Client: A phenylalanine sits on a helix at this site, among histidine and tyrosine rings. The target is a GyrI-like small molecule binding domain-containing protein from Corynebacterium.

Target sequence: MLEFVEVPQRYVVGVRRQVSAEELSDLHEHAFNETAEVLAQAQAQPGTSCCYFFAATPQVDLLAGFEVPVEQVAQVQEAATARGLAIHRFPPSAAAKAVHNDSYESLPDARQAFTAEVAQVPSEHPDGALAPISWEEYVSAPSDDDPSAGYVTELYRSLP

Starting nanobody: EVQLVESGGGVVQPGGSLRLSCAASGFTFSDAFMTWYRQAAGIERELIASILPNGDKNYVDSVKGRFTISRDNSENTMYLQMNSLRAEDTGLYYCAAKVLVRSGPYLLFRDLWGQGTLVTVSS

Here is the predicted structure of the unmutated complex.
Amino acid sequence: MLEFVEVPQRYVVGVRRQVSAEELSDLHEHAFNETAEVLAQAQAQPGTSCCYFFAATPQVDLLAGFEVPVEQVAQVQEAATARGLAIHRFPPSAAAKAVHNDSYESLPDARQAFTAEVAQVPSEHPDGALAPISWEEYVSAPSDDDPSAGYVTELYRSLP
Amino acid sequence: EVQLVESGGGVVQPGGSLRLSCAASGFTFSDAFMTWYRQAAGIERELIASILPNGDKNYVDSVKGRFTISRDNSENTMYLQMNSLRAEDTGLYYCAAKVLVRSGPYLLFRDLWGQGTLVTVSS
């Protein structure tokens, strides 16, 4: 079920790459590990774990990492640059939102269904105005320490 | 199973001292980002002090020099030593944690909260 929200300006530190679908798992693991190390070196408290998907063919162009509170951007920037990472800024936006409560293996199908559903929403800025951006926020998941925790992944797509 | 339990709150005169404790269980305490929040009646919770896994500490200006945050990883406990207490320090004090979670190739941070312990500073 779609929800319509306003999202604020956001800053994300992470790894941006173009990769094949088969490479996604290794990229996610690398990006989150590298970015967590940048935040630790900068002595910064991490924000939400996220992945941003940009339009690309024939490969997936994505940014994976963590949100950074605006007051910590400057302190994170130096550590990020030293490790070849960048901080990306995303402007405020209207967005469609859905919540996915199943495993990460089911995300590709969930993304496809979500994107198709959002495509049915009327836009005042038709094709050629602004390319939409899709992203995910990873809010909760089971782990060895808490195997009973449920999956909560929030799916977003910007609306023109 | 996952718990944060605050203790040490009470009634104290202005100028007095209290030591708050936050006992943690059900997660790897030494990896957690730990924070004390304060909530006065009718106001949103305010971050007042934080301590990183490496022991680095941060304070808001209103408590600097009066409050000391610390952690004892062997006892899975965070502390807040509150000195020179003022009436404006009255409120409900919450322990919070951000805990690293690995799930397959993904990392995320899970937010955990205690129930709070009441501090009243009155003459």

Consultant: That residue is the target's Phe32, numbering sequentially along each chain rather than by an antibody scheme. All structures and binding effects here are computed predictions, not laboratory measurements.

Client: Each variant mutates the parent, the best nanobody so far. What do Leu52Ile and Arg102Thr do?

Consultant: The variant comes out behind in the prediction. In CDR2, Ile52 only grazes target Gln43, where leucine packs. In CDR3, the shorter Thr102 loses arginine's hydrogen bond to target Asn33. Either loss could matter.

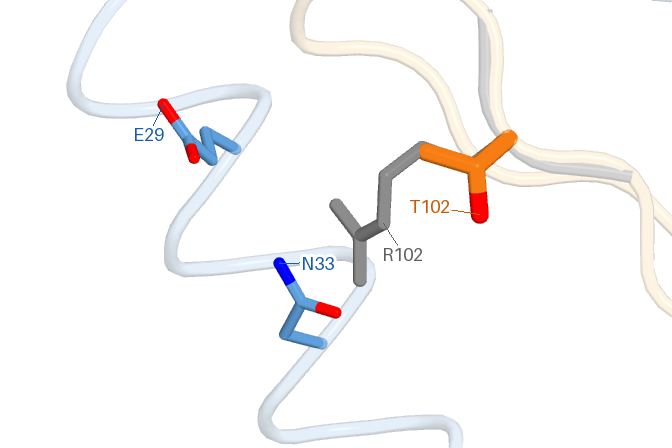
Arg102Thr near target Glu29 and Asn33, with the old side chain gray, the new one orange and target residues blue. The close-ups each come from a single predicted structure, whose polar contacts are dashed; the text follows the consensus of the predictions, so the two can differ.

Client: And Leu108Met with Phe109Val, both in CDR3?

Consultant: Predicted affinity is higher, so this becomes the parent. Flexible Met108 keeps leucine's contacts with target Tyr138 and Ser140 and adds Ala141. Val109 meets target Pro46 and Phe66 as phenylalanine does, and binder Leu100 joins it there. Neither mutation can be credited alone.

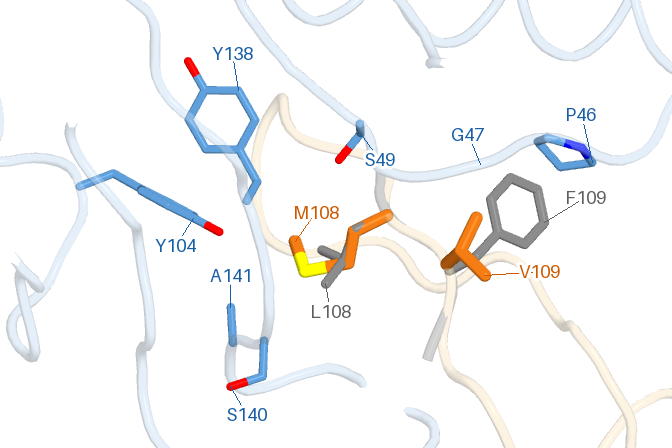
Leu108Met and Phe109Val with target Pro46, Tyr138, Ser140 and Ala141.

Client: What about Leu100Lys and Ser103Ala?

Consultant: They are predicted to destabilize the complex severely, leaving no reliable pose. In the parent's CDR3, Leu100 rests against target Pro46 and Phe66, while Ser103 hydrogen-bonds to the backbone of target Pro142. Alanine lacks the hydroxyl for that bond, which may contribute.

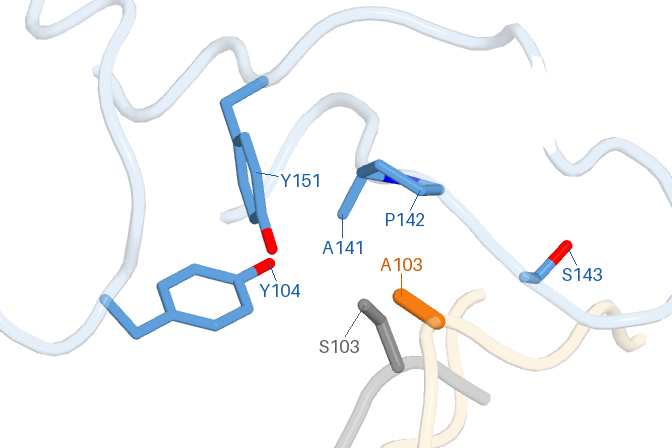
Ser103Ala, laid onto the parent's pose, near target Ala141, Pro142 and Ser143.

Client: How do Leu52Phe and Asn54Gly fare?

Consultant: Predicted affinity is essentially unchanged, and the parent stays. Both original CDR2 residues lean on target Gln43. The larger Phe52 extends to target Ala44 and Gln45, while Gly54 nearly loses contact, so the effects may cancel.

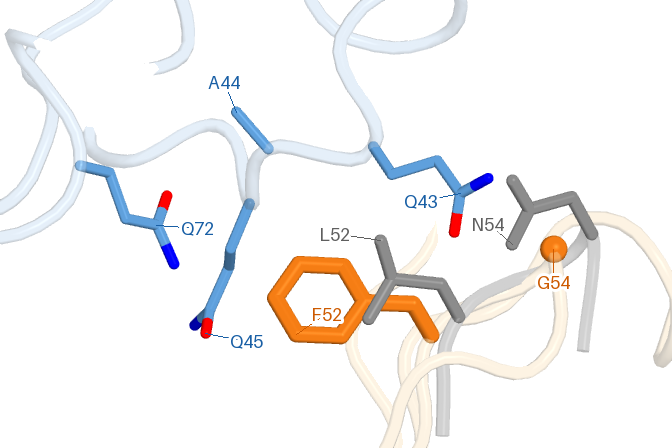
Leu52Phe and Asn54Gly beside target Gln43, Ala44 and Gln45.

Client: And Leu52Ala with Val109Phe?

Consultant: This pair is predicted to strengthen binding and is carried forward. Ala52 sits against target Ala40 instead of Gln43, and the restored Phe109 ring adds target Ala36 to Pro46 and Phe66. Binder Phe33 shifts from target Ala44 and Gln45 to Leu39 and Ala40. Together, the mutations seem to favor nonpolar packing against the helix.

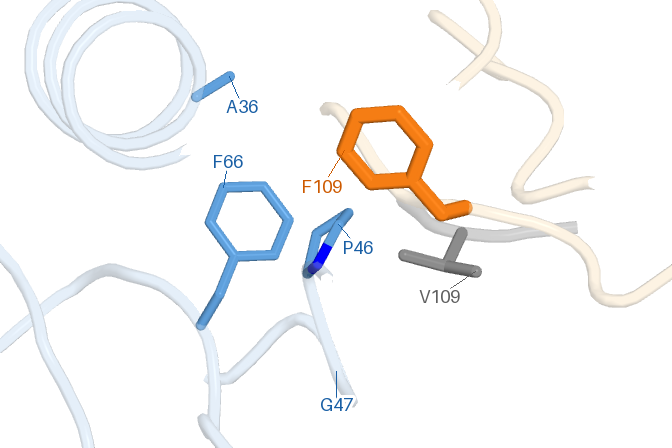
Val109Phe among target Ala36, Pro46 and Phe66.

Client: What does Leu100Lys do alone?

Consultant: It comes out ahead in the prediction and becomes the parent. In this background neither side chain touches the target consistently, so contacts don't explain the gain. The result points toward Ser103Ala as the trouble in the earlier pair, although the parent differs.

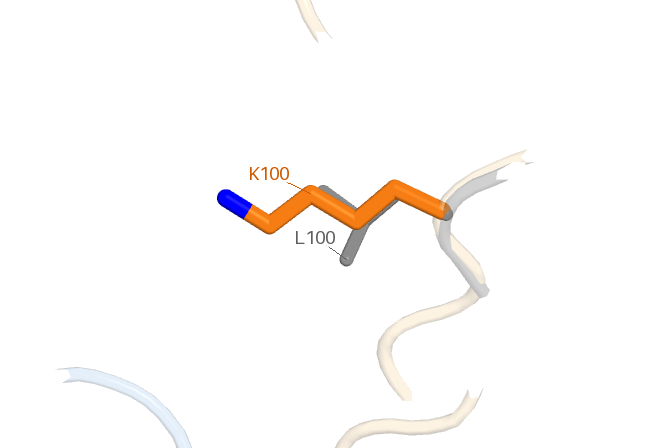
Leu100Lys, with no target residue close enough to draw.

Client: What about Phe33Trp in CDR1?

Consultant: Predicted affinity is lower. Tryptophan retains target Leu39, Ala40 and Pro46, adds Gln45, and hydrogen-bonds to the Ala44 backbone. Those added contacts don't account for the decline, though the bulkier ring may fit less comfortably.

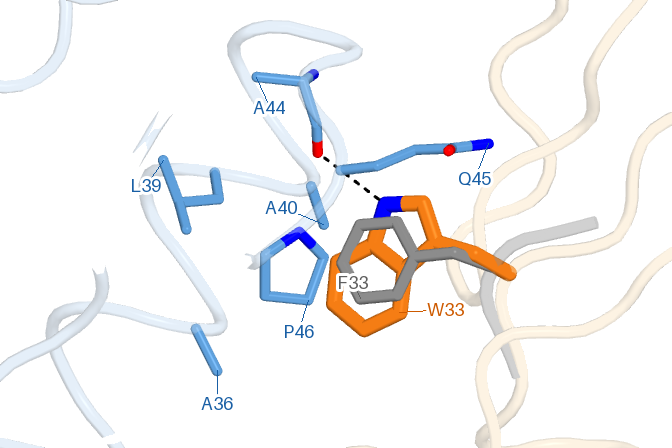
Phe33Trp with target Leu39, Ala40, Ala44, Gln45 and Pro46.

Client: And Pro53Ala with Phe109Tyr?

Consultant: They are predicted to weaken binding. In CDR2, Ala53 loses proline's faint touch on target Ala40. Tyr109 keeps target Pro46 and Phe66 but loses Ala36, and binder Phe33 trades its nonpolar partners for target Gln45. Either the added hydroxyl or a looser CDR2 could be responsible.

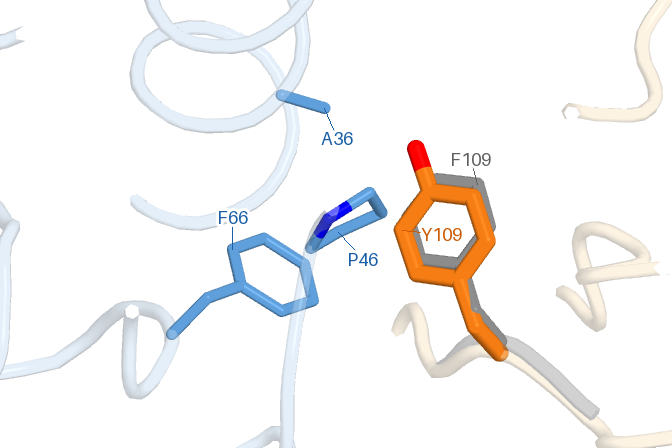
Phe109Tyr beside target Ala36, Pro46 and Phe66.

Client: How does Phe33Tyr compare?

Consultant: It comes out far behind in the prediction. The ring keeps target Pro46 but leaves Leu39 and Ala40 for Gln45, while binder Ala52 and Phe109 lose their helix contacts. A hydroxyl is costly to bury without a partner, which plausibly pushes the ring off this hydrophobic patch.

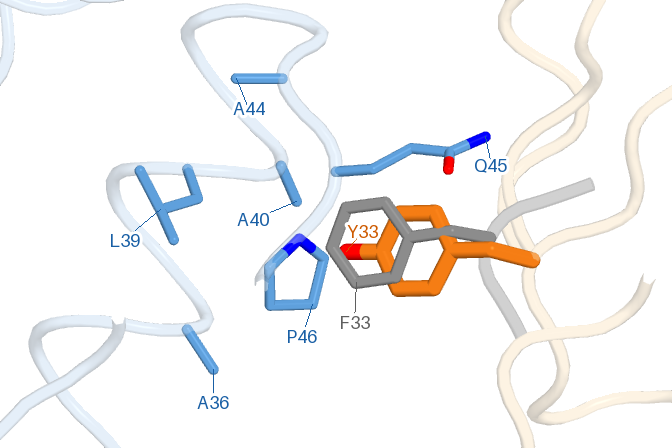
Phe33Tyr near target Leu39, Ala40, Gln45 and Pro46.

Client: What happens with Thr28Gln and Ala52Asp?

Consultant: Predicted affinity is much lower. CDR1 position 28 only brushes target Asp145 either way. Asp52 loses alanine's packing against target Ala40, and binder Phe33 loses target Leu39. A charge facing a nonpolar surface is the likelier cause, though it isn't isolated.

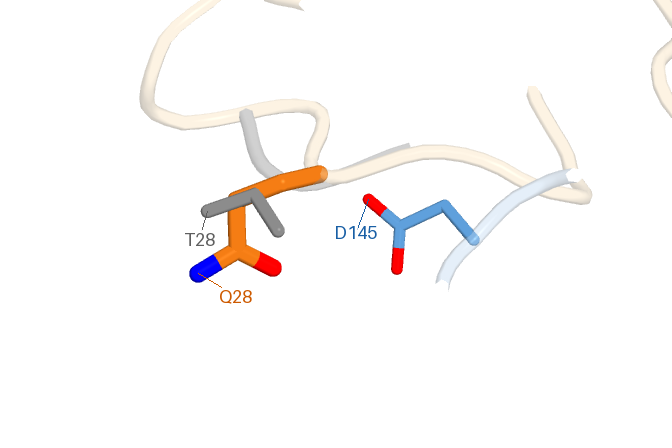
Thr28Gln near target Asp145.

Client: And Lys57Asn with Leu107Phe?

Consultant: The pair is predicted to destabilize the complex. CDR2 position 57 stays at the fringe of target Gln43. In CDR3, Phe107 keeps leucine's packing with target Phe32 and Phe66 and its backbone hydrogen bond to Ser49, adding Asn33 and Ala36. The contacts offer no clear explanation.

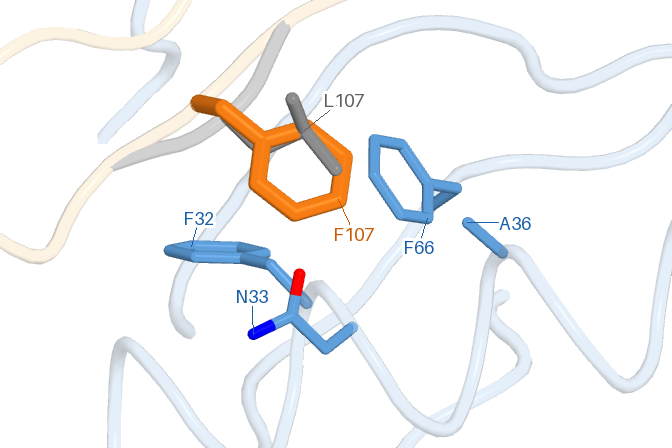
Binder Leu107Phe among target Phe32, Asn33, Ala36 and Phe66.

Client: What about Ala52Gln and Pro105Gly?

Consultant: That variant comes out behind in the prediction. Gln52 meets target Gln43 rather than Ala40. In CDR3, Gly105 loses proline's packing against target Ser25 and Glu29, along with the backbone-to-backbone hydrogen bond to Glu29. Glycine may loosen a turn that proline holds rigid.

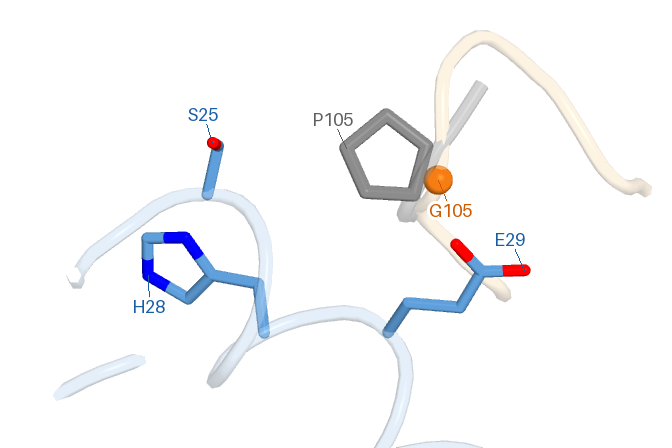
Pro105Gly beside target Ser25, His28 and Glu29.

Client: How do Lys98Val and Tyr106Glu fare?

Consultant: They are predicted to weaken binding greatly, and no dependable pose emerges. In the parent's CDR3, Lys98 lies against target Pro46 and hydrogen-bonds to its backbone, while Tyr106 nestles among target His28, Phe32, Tyr104 and Tyr138. Valine's side chain cannot make that bond, and charged glutamate probably suits the aromatic pocket poorly.

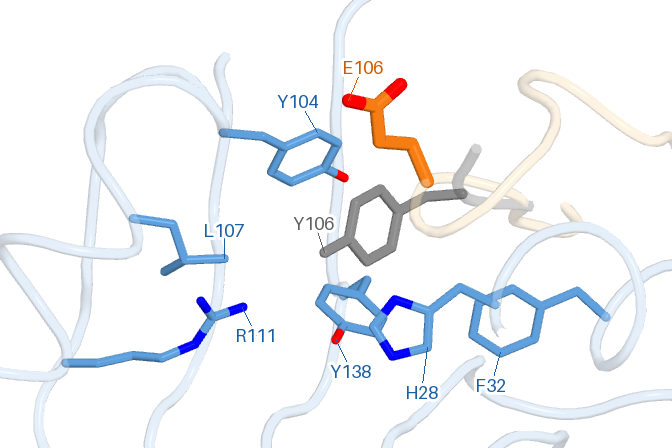
Tyr106Glu with target His28, Phe32, Tyr104 and Tyr138.

Client: And Pro105Ile with Tyr106Asp?

Consultant: Predicted affinity is far lower, and the nanobody cannot be placed with confidence. An acid again replaces the ring in the aromatic pocket, while the proline against target Ser25 and Glu29 also goes. Losing Tyr106 is the common thread, though neither variant isolates it.

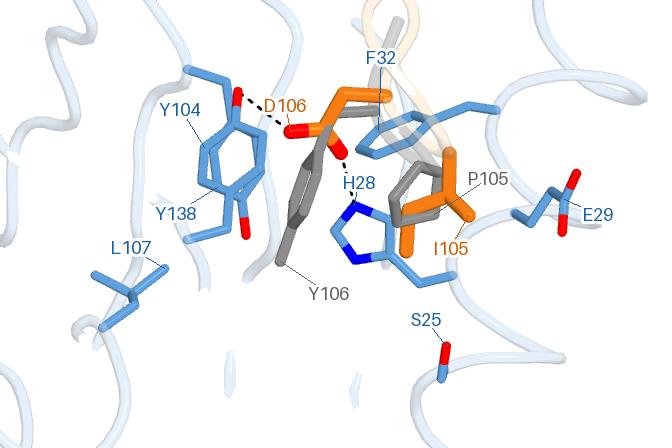
Pro105Ile and Tyr106Asp near target Ser25, His28, Glu29, Phe32 and Tyr138.

Client: What does Phe109Arg do?

Consultant: It is predicted to destabilize the complex sharply, with no trustworthy pose. Phenylalanine covers target Ala36, Pro46 and Phe66, a nonpolar surface that presumably cannot compensate for burying arginine's charge.

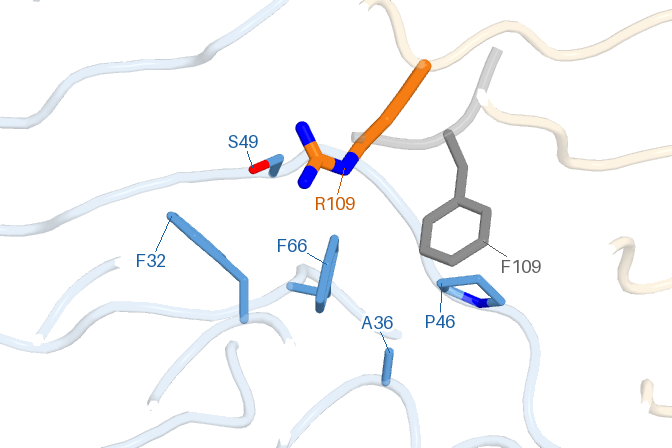
Phe109Arg, laid onto the parent's pose, among target Ala36, Pro46 and Phe66.

Client: And Asp56Gln with Val101Ala?

Consultant: They come out about level in the prediction, so the parent stays. In CDR2, Gln56 keeps aspartate's contact with target Gln43 and adds a hydrogen bond. CDR3 position 101 only skims target Ser143 with either residue. Both positions appear peripheral.

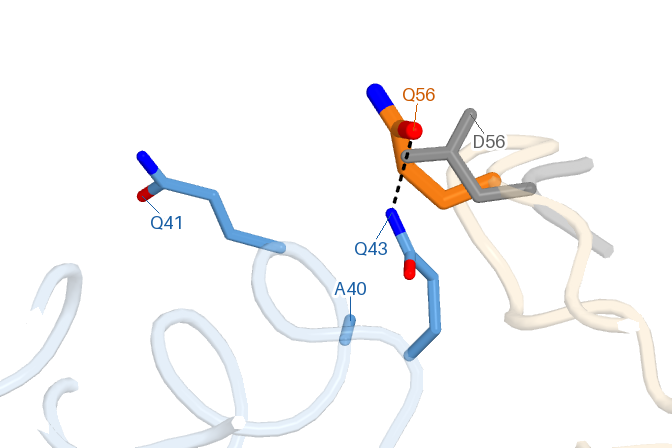
Asp56Gln near target Ala40, Gln41 and Gln43.

Client: Which design leads overall?

Consultant: The one carrying Leu52Ala, Leu100Lys and Leu108Met, with Phe109 restored. It comes out far ahead of the start in the prediction, with a confidently modelled interface.

Its sequence: EVQLVESGGGVVQPGGSLRLSCAASGFTFSDAFMTWYRQAAGIERELIASIAPNGDKNYVDSVKGRFTISRDNSENTMYLQMNSLRAEDTGLYYCAAKVKVRSGPYLMFRDLWGQGTLVTVSS

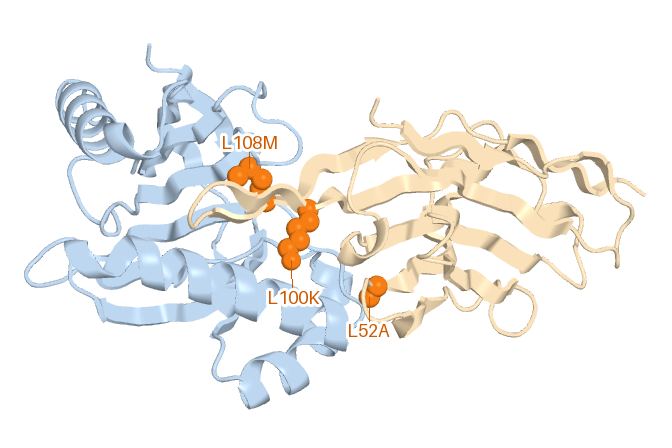
The whole final complex, with the target pale blue, the binder pale orange and side chains that differ from the start as orange spheres.

Client: So what does this target want from a binder?

Consultant: The predictions favor a largely hydrophobic CDR3 face: rigid Pro105 against the helix, Tyr106 in the aromatic pocket, Leu107 on target Phe32 and Phe66, Met108 along target Tyr138 and Ser140, and Phe109 over target Ala36, Pro46 and Phe66. Alongside it, they favor binder Phe33 on target Leu39 and Ala40, with a small alanine at position 52. Binder Lys98, Arg102 and Ser103 supply hydrogen bonds, and lysine suits position 100, off the interface.

They disfavor charge at binder positions 52, 106 and 109, hydroxyls on the rings at 33 and 109, and extra bulk at 33 or 107, though several of these lessons rest on paired mutations. More contacts alone do not mean higher predicted affinity.